The target is a DUF4351 domain-containing protein from Cyanophyceae, or possibly one domain of it.

Target sequence: MRLWEQPTEIFLQRPGLLPYAVLSQTSDRAAILGKVAQAIDALPDRQQQSNLAAASGILSGLVLDKQVIQRVLRRELMQESVIYQELREEAREEVRQEERLEEARSLILRQLTRKVGEISATAKLQIEALSLTQLEELGEALLNFTTQADLNGWLERSPK

Starting minibinder sequence: SSHKSEARKRYLKRQAEKLEFAISILEPEFAKELERIAEPSESGSEDKIKQYAELRQLAQEFLEELKKLLRFLRENS

Predicted complex (target, then binder):
């Protein structure tokens, strides 16, 4: 089945199909998204409005520029969707986790340099492959390191 | 090891999560639309029965296309 071969009016008349409308057969997808926004605004249930706006924004992102979507769909309405807010928070947490991981690597490498001196390129690559949990374990173990051999031994014993 | 390759994988994973959310909204909203069409058929009009069957098939096919895209995004993330 091909979405872009279907008449747009089929989707605009039914709230549950509104997010599909921008993927239907049309020569002006931004104008169709405007009609979708008007139809959403006419719905009596605020939770339904928020969910359909969020779904419409996601599906429209397949065929329209983000700036067009943001001008046509009300951002505040999309943001009221509880499920949409959970997805945004998960994305933010992933970025925070990556920042923590990079910060932990930098700290561990500085501490290792103080304990055992210059670290080989091979050891640096192995450290860059460690998880945050493994970096924390290395951070505790390095307190007892005195030589490069102590680091190499620890890296050989670490689970892959 | 490239941070740019990791960033693209995270981007695809986030797109998959967004699409999964959209599907989770569309399935129950579609079910509500089918119930609305089915309720008024005291006469059992042939036009309404045919329209119901066509709409059900169309929405199921749309959902299947979205689920194929979701699998593609997951497999490439």
């Amino acid at each position: 089945m091909r979405l872009w071969e279907q008449p747009t009016e089929i989707f605009l008349q039914r709230p549950g199909l509104l997010p599909y409308a921008v993927l239907s057969q049309t020569s002006d997808r931004a104008a169709i998204l405007g009609k979708v926004a008007q139809a959403i605004d006419a719905l009596p249930d605020r939770q339904q409005q928020s969910n359909l706006a969020a779904a419409s924004g996601i599906l429209s992102g397949l065929v329209l520029d983000k700036q067009v979507i943001q001008r046509v769909l009300r951002r505040e309405l999309m943001q009221e969707s509880v499920i949409y807010q959970e997805l945004r928070e998960e994305a933010r947490e992933e970025v925070r986790q990556e920042e923590r991981l990079e910060e932990a690597r930098s700290l561990i490498l500085r501490q290792l340099t103080r304990k055992v001196g210059e670290i080989s390129a091979t050891a640096k690559l192995q450290i860059e492959a460690l998880s945050l949990t493994q970096l924390e374990e290395l951070g505790e173990a390095l307190l007892n390191f005195t030589t490069q051999a102590d680091l190499n031994g620890w890296l050989e014993r670490s689970p892959k | 090891s490239s941070h740019k390759s990791e960033a693209r994988k995270r981007y695809l994973k986030r797109q998959a999560e967004k699409l999964e959310f959209a599907i989770s909204i569309l399935e129950p909203e579609f079910a509500k639309e089918l119930e609305r069409i089915a309720e008024p058929s005291e006469s059992g009009s042939e036009d309404k029965i045919k329209q119901y069957a066509e709409l059900r098939q169309l929405a199921q096919e749309f959902l299947e296309e979205l689920k194929k895209l979701l699998r593609f995004l997951r497999e490439n993330s």

All structures and binding changes described here are a model's predictions for each variant, not measurements.

The starting design is the initial reference, and the first candidate makes the substitution Glu29Asp. Glu29, in the binder's first helix, lies against the target's Gly16, Gln48 and Leu52 and hydrogen bonds to Gln48. The candidate ranks worse and has no reliable predicted binding mode. Aspartate keeps the charge but is one methylene shorter, so it may fail to reach Gln48.

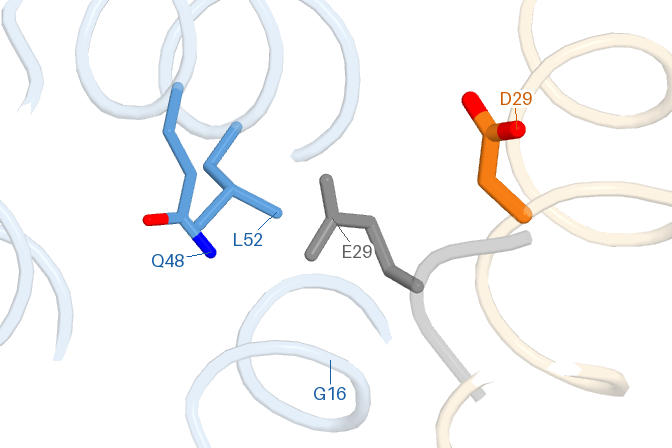
Glu29Asp near the target's Gly16, Gln48 and Leu52, with the old side chain in gray, the new one in orange and target residues in blue. Each close-up shows one of several predicted models, with close polar atoms joined by dashes; the text counts only contacts that most of the models share.

One helical turn along is Glu33Ser. The binder's glutamate rests on the target's Arg14 and Gly16 and hydrogen bonds to the Gly16 backbone. This variant underperforms in silico, and its placement on the target is uncertain. Serine is probably too short to cover the same surface.

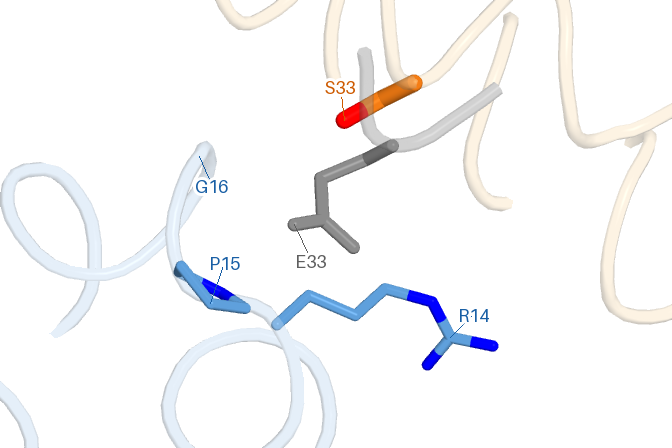
Glu33Ser laid onto the reference pose, beside the target's Arg14, Pro15 and Gly16.

Leu69Thr alters a residue in the binder's second helix that only grazes the target's Leu62. The result ranks worse, with no dependable model of the complex. So slight a contact hardly explains this, although a polar, beta-branched threonine could weaken the binder's own helical packing.

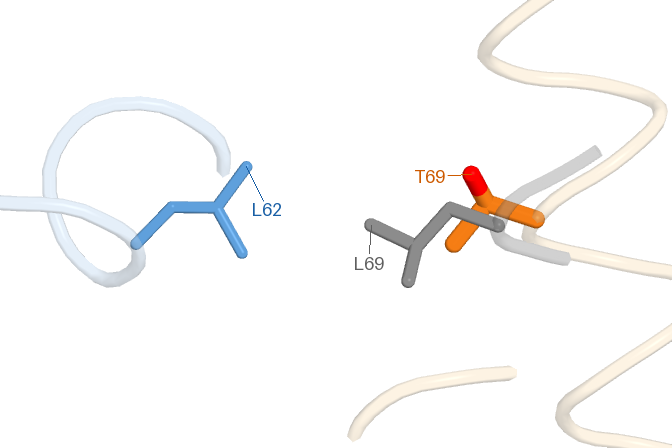
Leu69Thr superimposed on the reference pose, near the target's Leu62.

Lys13Phe replaces a first-helix lysine that brushes the target's Glu94. The ranking is essentially unchanged. Phenylalanine finds no lasting partner, while elsewhere the binder's Phe30 meets the target's Leu17 and the binder's Arg10 stops leaning on the target's Glu98. Position 13 appears to contribute little in this design.

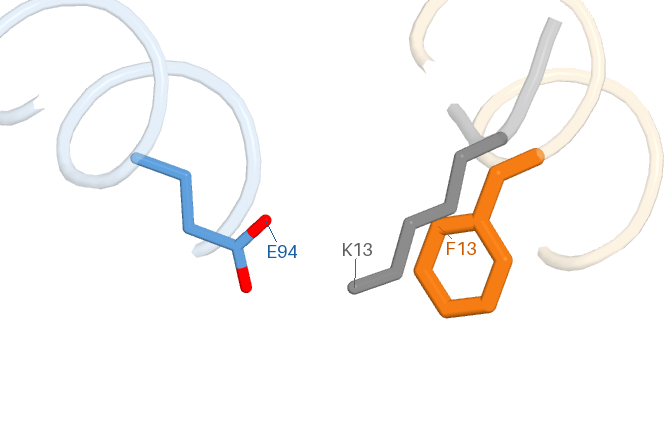
Lys13Phe and the target's Glu94.

In the second helix, Gln51Met changes a residue in marginal contact with the target's Arg14. It underperforms the reference in silico and cannot be placed on the target with confidence. The contacts offer no clear explanation.

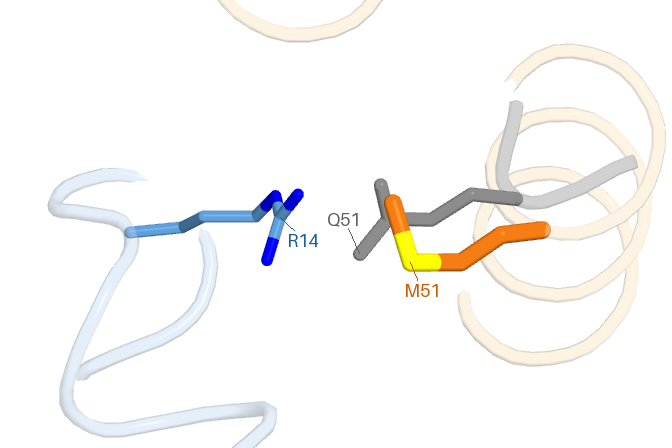
Gln51Met overlaid on the reference pose, near the target's Arg14.

Phe21Ile falls in the middle of the first helix, where the aromatic ring lies on a hydrophobic patch formed by the target's Ala54, Ile58, Ile83, Tyr84 and Leu87. The candidate outperforms the starting design in silico and becomes the reference. Ile21 sits against the target's Ile58, Tyr84, Leu87 and Arg88. Nearby, the binder's Ile25 reaches the target's Ile83, and the binder's Glu17 takes over from its Arg14 on the target's Ala91. The salt bridge to the target's Glu98 passes from the binder's Arg10 to Lys13. A compact aliphatic side chain seems to let the helix seat itself better than the ring does.

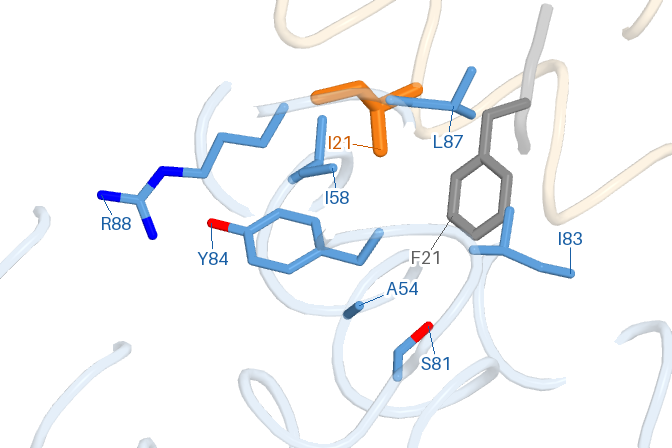
Phe21Ile among the target's Ala54, Ile58, Ile83, Tyr84, Leu87 and Arg88.

Lys13Arg+Ile21Phe changes both the lysine now paired with the target's Glu98 and the isoleucine on the hydrophobic patch. The combination ranks worse. The binder shifts, Arg13 has no stable contact, and Phe21 touches the target's Ala54, Ile58 and Ile83 instead of reaching Tyr84, Leu87 and Arg88. The binder's Lys18 gains the target's Leu87, but its Glu17 leaves Ala91. Given the previous result, the ring is the likelier cause, though Arg13 may contribute.

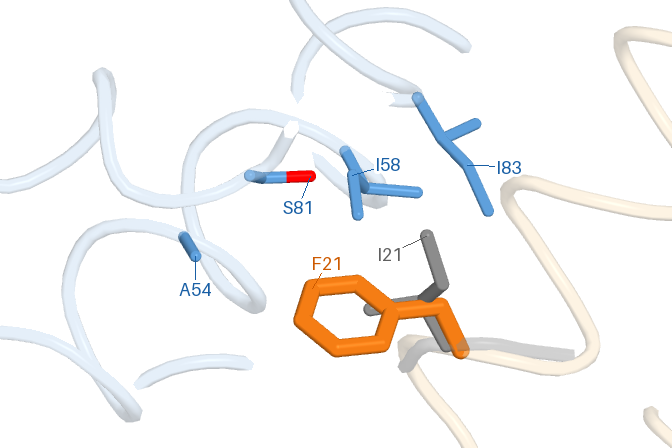
Ile21Phe, with the old binder laid onto the new pose, near the target's Ala54, Ile58, Ser81 and Ile83.

Near the binder's N-terminus, Glu6Ile removes a negative charge lying close to the target's Glu102. The candidate ranks level with the reference. Isoleucine makes no persistent contact, and any repulsion it relieves is probably weak at this edge of the interface.

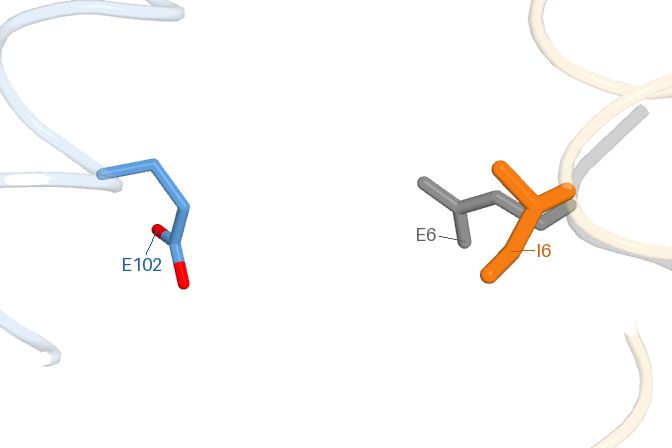
Glu6Ile and the target's Glu102.

Leu58Glu replaces a second-helix leucine that nestles against Met1 and Gln6 in the target's N-terminal loop region. In silico it underperforms, and no convincing complex emerges. A carboxylate is costly to take out of water and probably cannot stand in for leucine's nonpolar packing.

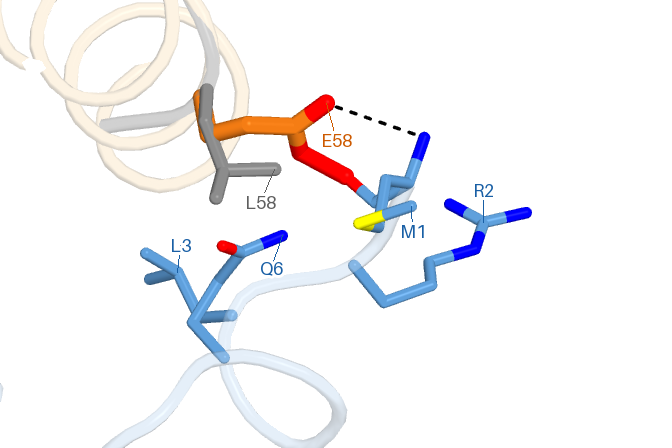
Leu58Glu beside the target's Met1, Arg2, Leu3 and Gln6.

Glu17Leu changes the binder residue resting on the target's Ala91. It ranks neither better nor worse. Leucine keeps that contact, while the salt bridge between the binder's Lys13 and the target's Glu98 disappears. The site apparently accepts a hydrocarbon side chain and has no particular need for the charge.

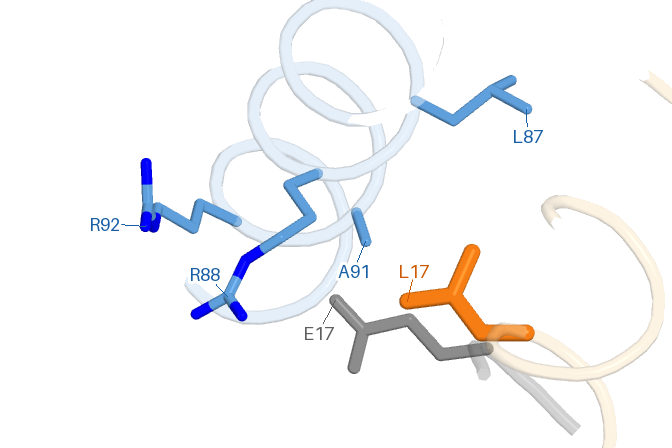
Glu17Leu near the target's Leu87, Arg88, Ala91 and Arg92.

Lys18Asp+Phe30Ser combines two first-helix substitutions. The lysine only skims the target's Ile58, and the phenylalanine lies on the target's Leu17. Together they outperform the reference in silico, and both are carried forward. Asp18 forms a salt bridge with the target's Arg88, Ser30 hydrogen bonds to the target's Tyr20, and the binder's Leu69 settles onto the target's Leu62. The charge reversal suits a neighboring arginine, and a small hydroxyl group suits a tyrosine, but the credit cannot be divided between them.

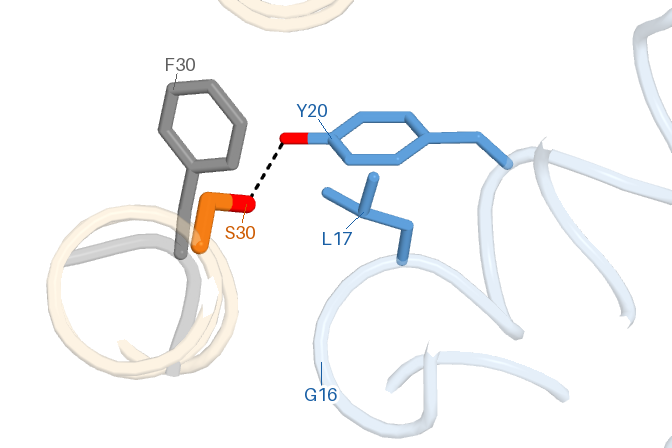
Phe30Ser near the target's Gly16, Leu17 and Tyr20.

Ser30Asp then replaces the serine bonded to the target's Tyr20. This candidate ranks worse. Aspartate keeps the hydrogen bond, but the surroundings rearrange. At the target's Arg14, the binder's Glu33 gains a salt bridge and Tyr52 replaces Leu55 as a packing partner, while the binder's Arg36 brings a like charge close. The binder's Phe62 also loses the target's Gln6 and Phe11. The hydrogen bond alone is evidently not enough, and a charged group may fit poorly here.

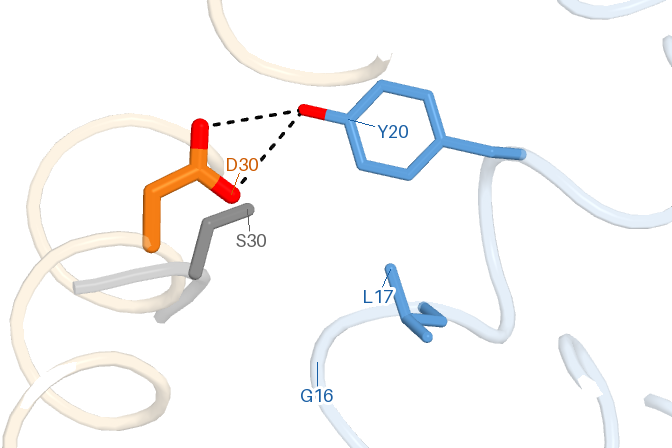
Ser30Asp near the target's Gly16, Leu17 and Tyr20.

Ile25Asn+Glu29Asn alters successive turns of the first helix. Ile25 lies among the target's Asn51, Ala55, Ile83 and Tyr84, while Glu29 bonds to the target's Gln48 and rests on Leu52. The pair ranks far worse, leaving no trustworthy binding mode. Asparagine probably lacks both the nonpolar bulk of isoleucine and the reach of glutamate, and it is a poor helix former. The shorter residue at 29 echoes Glu29Asp, but either substitution could dominate.

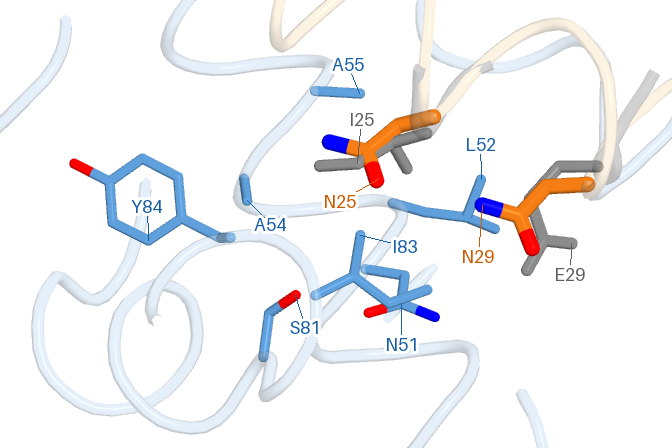
Ile25Asn+Glu29Asn laid onto the reference pose, near the target's Asn51, Leu52, Ala55, Ile83 and Tyr84.

At the far end of the first helix, Pro40Glu replaces a proline with no consistent target contact. The variant ranks better and is the new reference. Glu40 forms a salt bridge with the target's Arg14, as does the binder's Glu33, and the binder's Ser30 and Ala59 close in on the target's Tyr20. In exchange, the binder's Asp18 loses its bridge to Arg88, and its Leu26 leaves the target's Ala55 and Leu59. Charge pairing is a plausible source of the gain, although removing proline may also steady the helix.

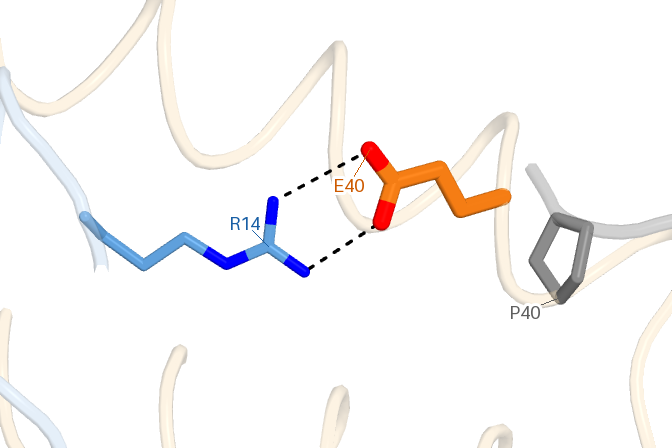
Pro40Glu and the target's Arg14.

Glu17Ile+Ala59Val places one substitution in each binder helix, at residues touching the target's Ala91 and Tyr20, respectively. This pair outperforms the reference in silico and takes its place. Both new side chains keep those partners. The binder's Leu26 regains the target's Ala55 and Leu59, and its Asp18 meets Ile58. Meanwhile, the binder's Ile25 loses the target's Tyr84, Ser30 packs less closely on Tyr20, and Glu33 gives up its salt bridge. Since leucine at 17 made no difference, a snugger fit of valine against the tyrosine is an appealing explanation, but neither substitution is tested alone.

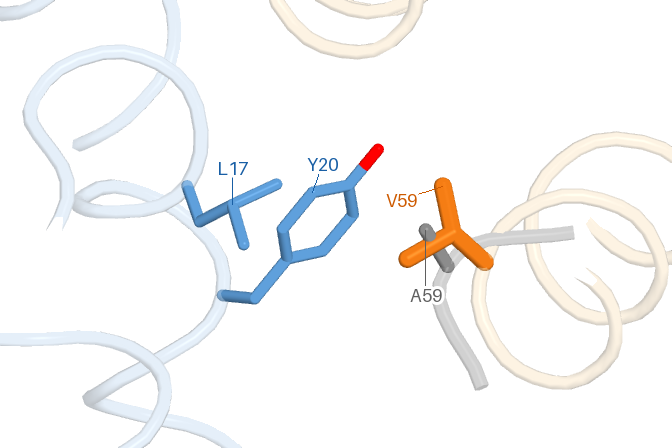
Ala59Val beside the target's Leu17 and Tyr20.

Ser30Ala+Leu66Phe removes the hydroxyl bonded to the target's Tyr20 and enlarges a second-helix leucine that just reaches the target's Leu59. The candidate underperforms in silico. Ala30 only brushes the target's Gly16 and Tyr20, while Phe66 spreads over Tyr20, Leu23 and Leu59. The binder's Phe62 loses the target's Leu23, and its Leu55 loses Ile10. The missing hydrogen bond, crowding by the new ring, or both could be responsible.

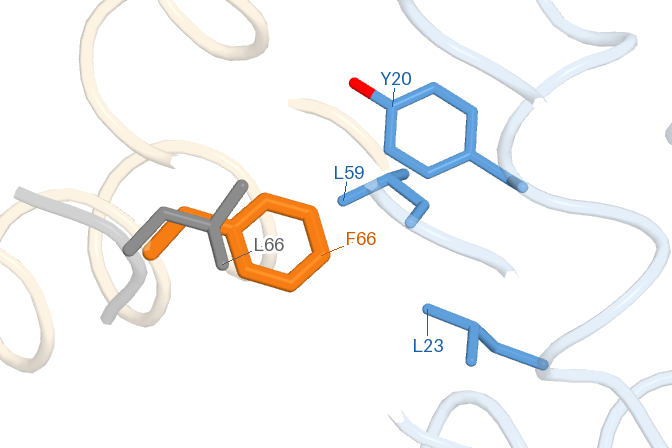
Leu66Phe against the target's Tyr20, Leu23 and Leu59.

Glu54Val changes a second-helix residue at the fringe of the target's Met1. The ranking holds steady, and the reference is retained. Valine does pack against the methionine, but a small contact with a probably mobile chain end seems to add little.

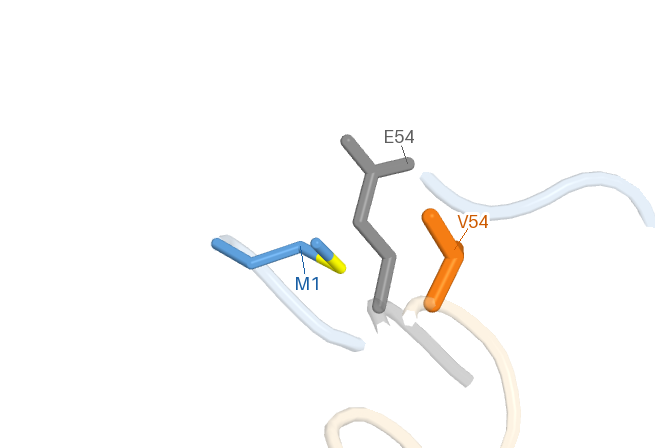
Glu54Val and the target's Met1.

Ala22Tyr+Val59Met enlarges two binder residues, the alanine facing the target's Ile58 and the valine facing its Tyr20. It ranks far worse, and the prediction settles on no credible complex. Both positions already touch the target with small side chains, so larger ones may hold the helices away from it. The two effects cannot be separated.

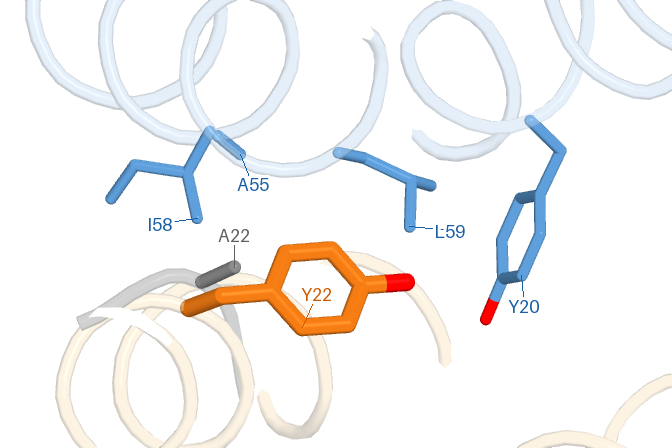
Ala22Tyr near the target's Tyr20, Ala55, Ile58 and Leu59.

Glu33Met+Ile37Met changes two first-helix residues lying on the target's Arg14. Glu33 also touches the target's Gly16 and Leu17 and bonds to the Gly16 backbone. The candidate ranks on a par with the reference and is not kept. Both methionines rest on Arg14, and Met33 retains Leu17, but the backbone hydrogen bond and the salt bridge from the binder's Glu40 are lost. Set beside Glu33Ser, this suggests that length and packing matter more at 33 than the carboxylate does, unless Met37 compensates.

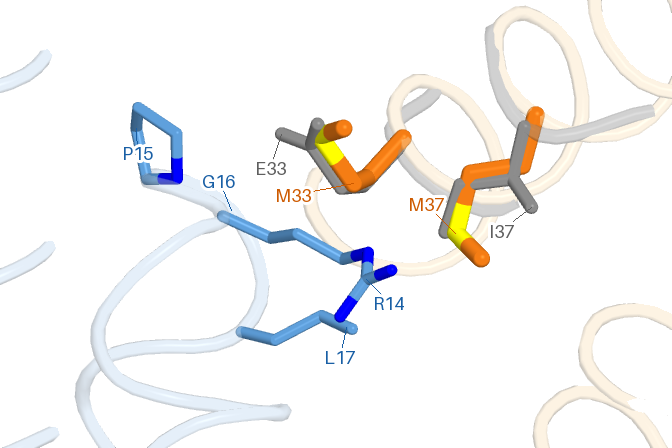
Glu33Met+Ile37Met beside the target's Arg14, Pro15, Gly16 and Leu17.

The best design overall is therefore Glu17Ile+Lys18Asp+Phe21Ile+Phe30Ser+Pro40Glu+Ala59Val. It ranks far better than the starting design, and its interface is predicted with confidence.

Final sequence: SSHKSEARKRYLKRQAIDLEIAISILEPESAKELERIAEESESGSEDKIKQYAELRQLVQEFLEELKKLLRFLRENS

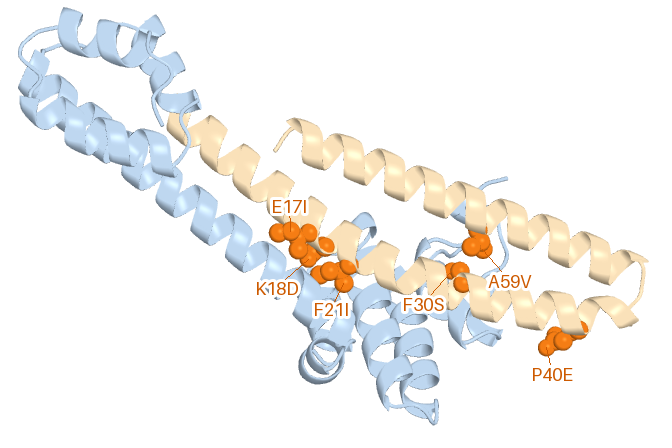
The final complex, with the target in pale blue, the binder in pale orange and the side chains that differ from the start as orange spheres.

Against this target, the predictions favor compact nonpolar side chains along the binder's first helix. Isoleucine is preferred to phenylalanine at 21, against the target's Ile58, Tyr84, Leu87 and Arg88. The binder's Ala22, Ile25 and Leu26 extend that surface across the target's Ile58, Ala55 and Tyr20. From the second helix, the binder's Leu58 and Phe62 cover the target's N-terminal residues, and a modestly sized valine at 59 meets its Tyr20.

Around this core, the predictions favor polar groups of the right length and charge. These are glutamate at 29 for the target's Gln48, a small neutral serine at 30 for its Tyr20, and a long side chain at 33 to lie over its Arg14 and Leu17. Acidic residues at 40 and 18 pair with the target's Arg14 and Arg88 in the final model, though neither salt bridge persists in every well-ranked variant.

The changes to avoid, as predicted, are shortening binder residue 29 or 33, putting a carboxylate at 30 or 58, and introducing Met51 or Thr69, whose costs the contacts do not explain. Added bulk at 22 and 59, asparagines at 25 and 29, and Ala30 with Phe66 are disfavored as pairs. Adding hydrophobic residues at the margins, at 6, 13 or 54, brings no predicted gain in binding.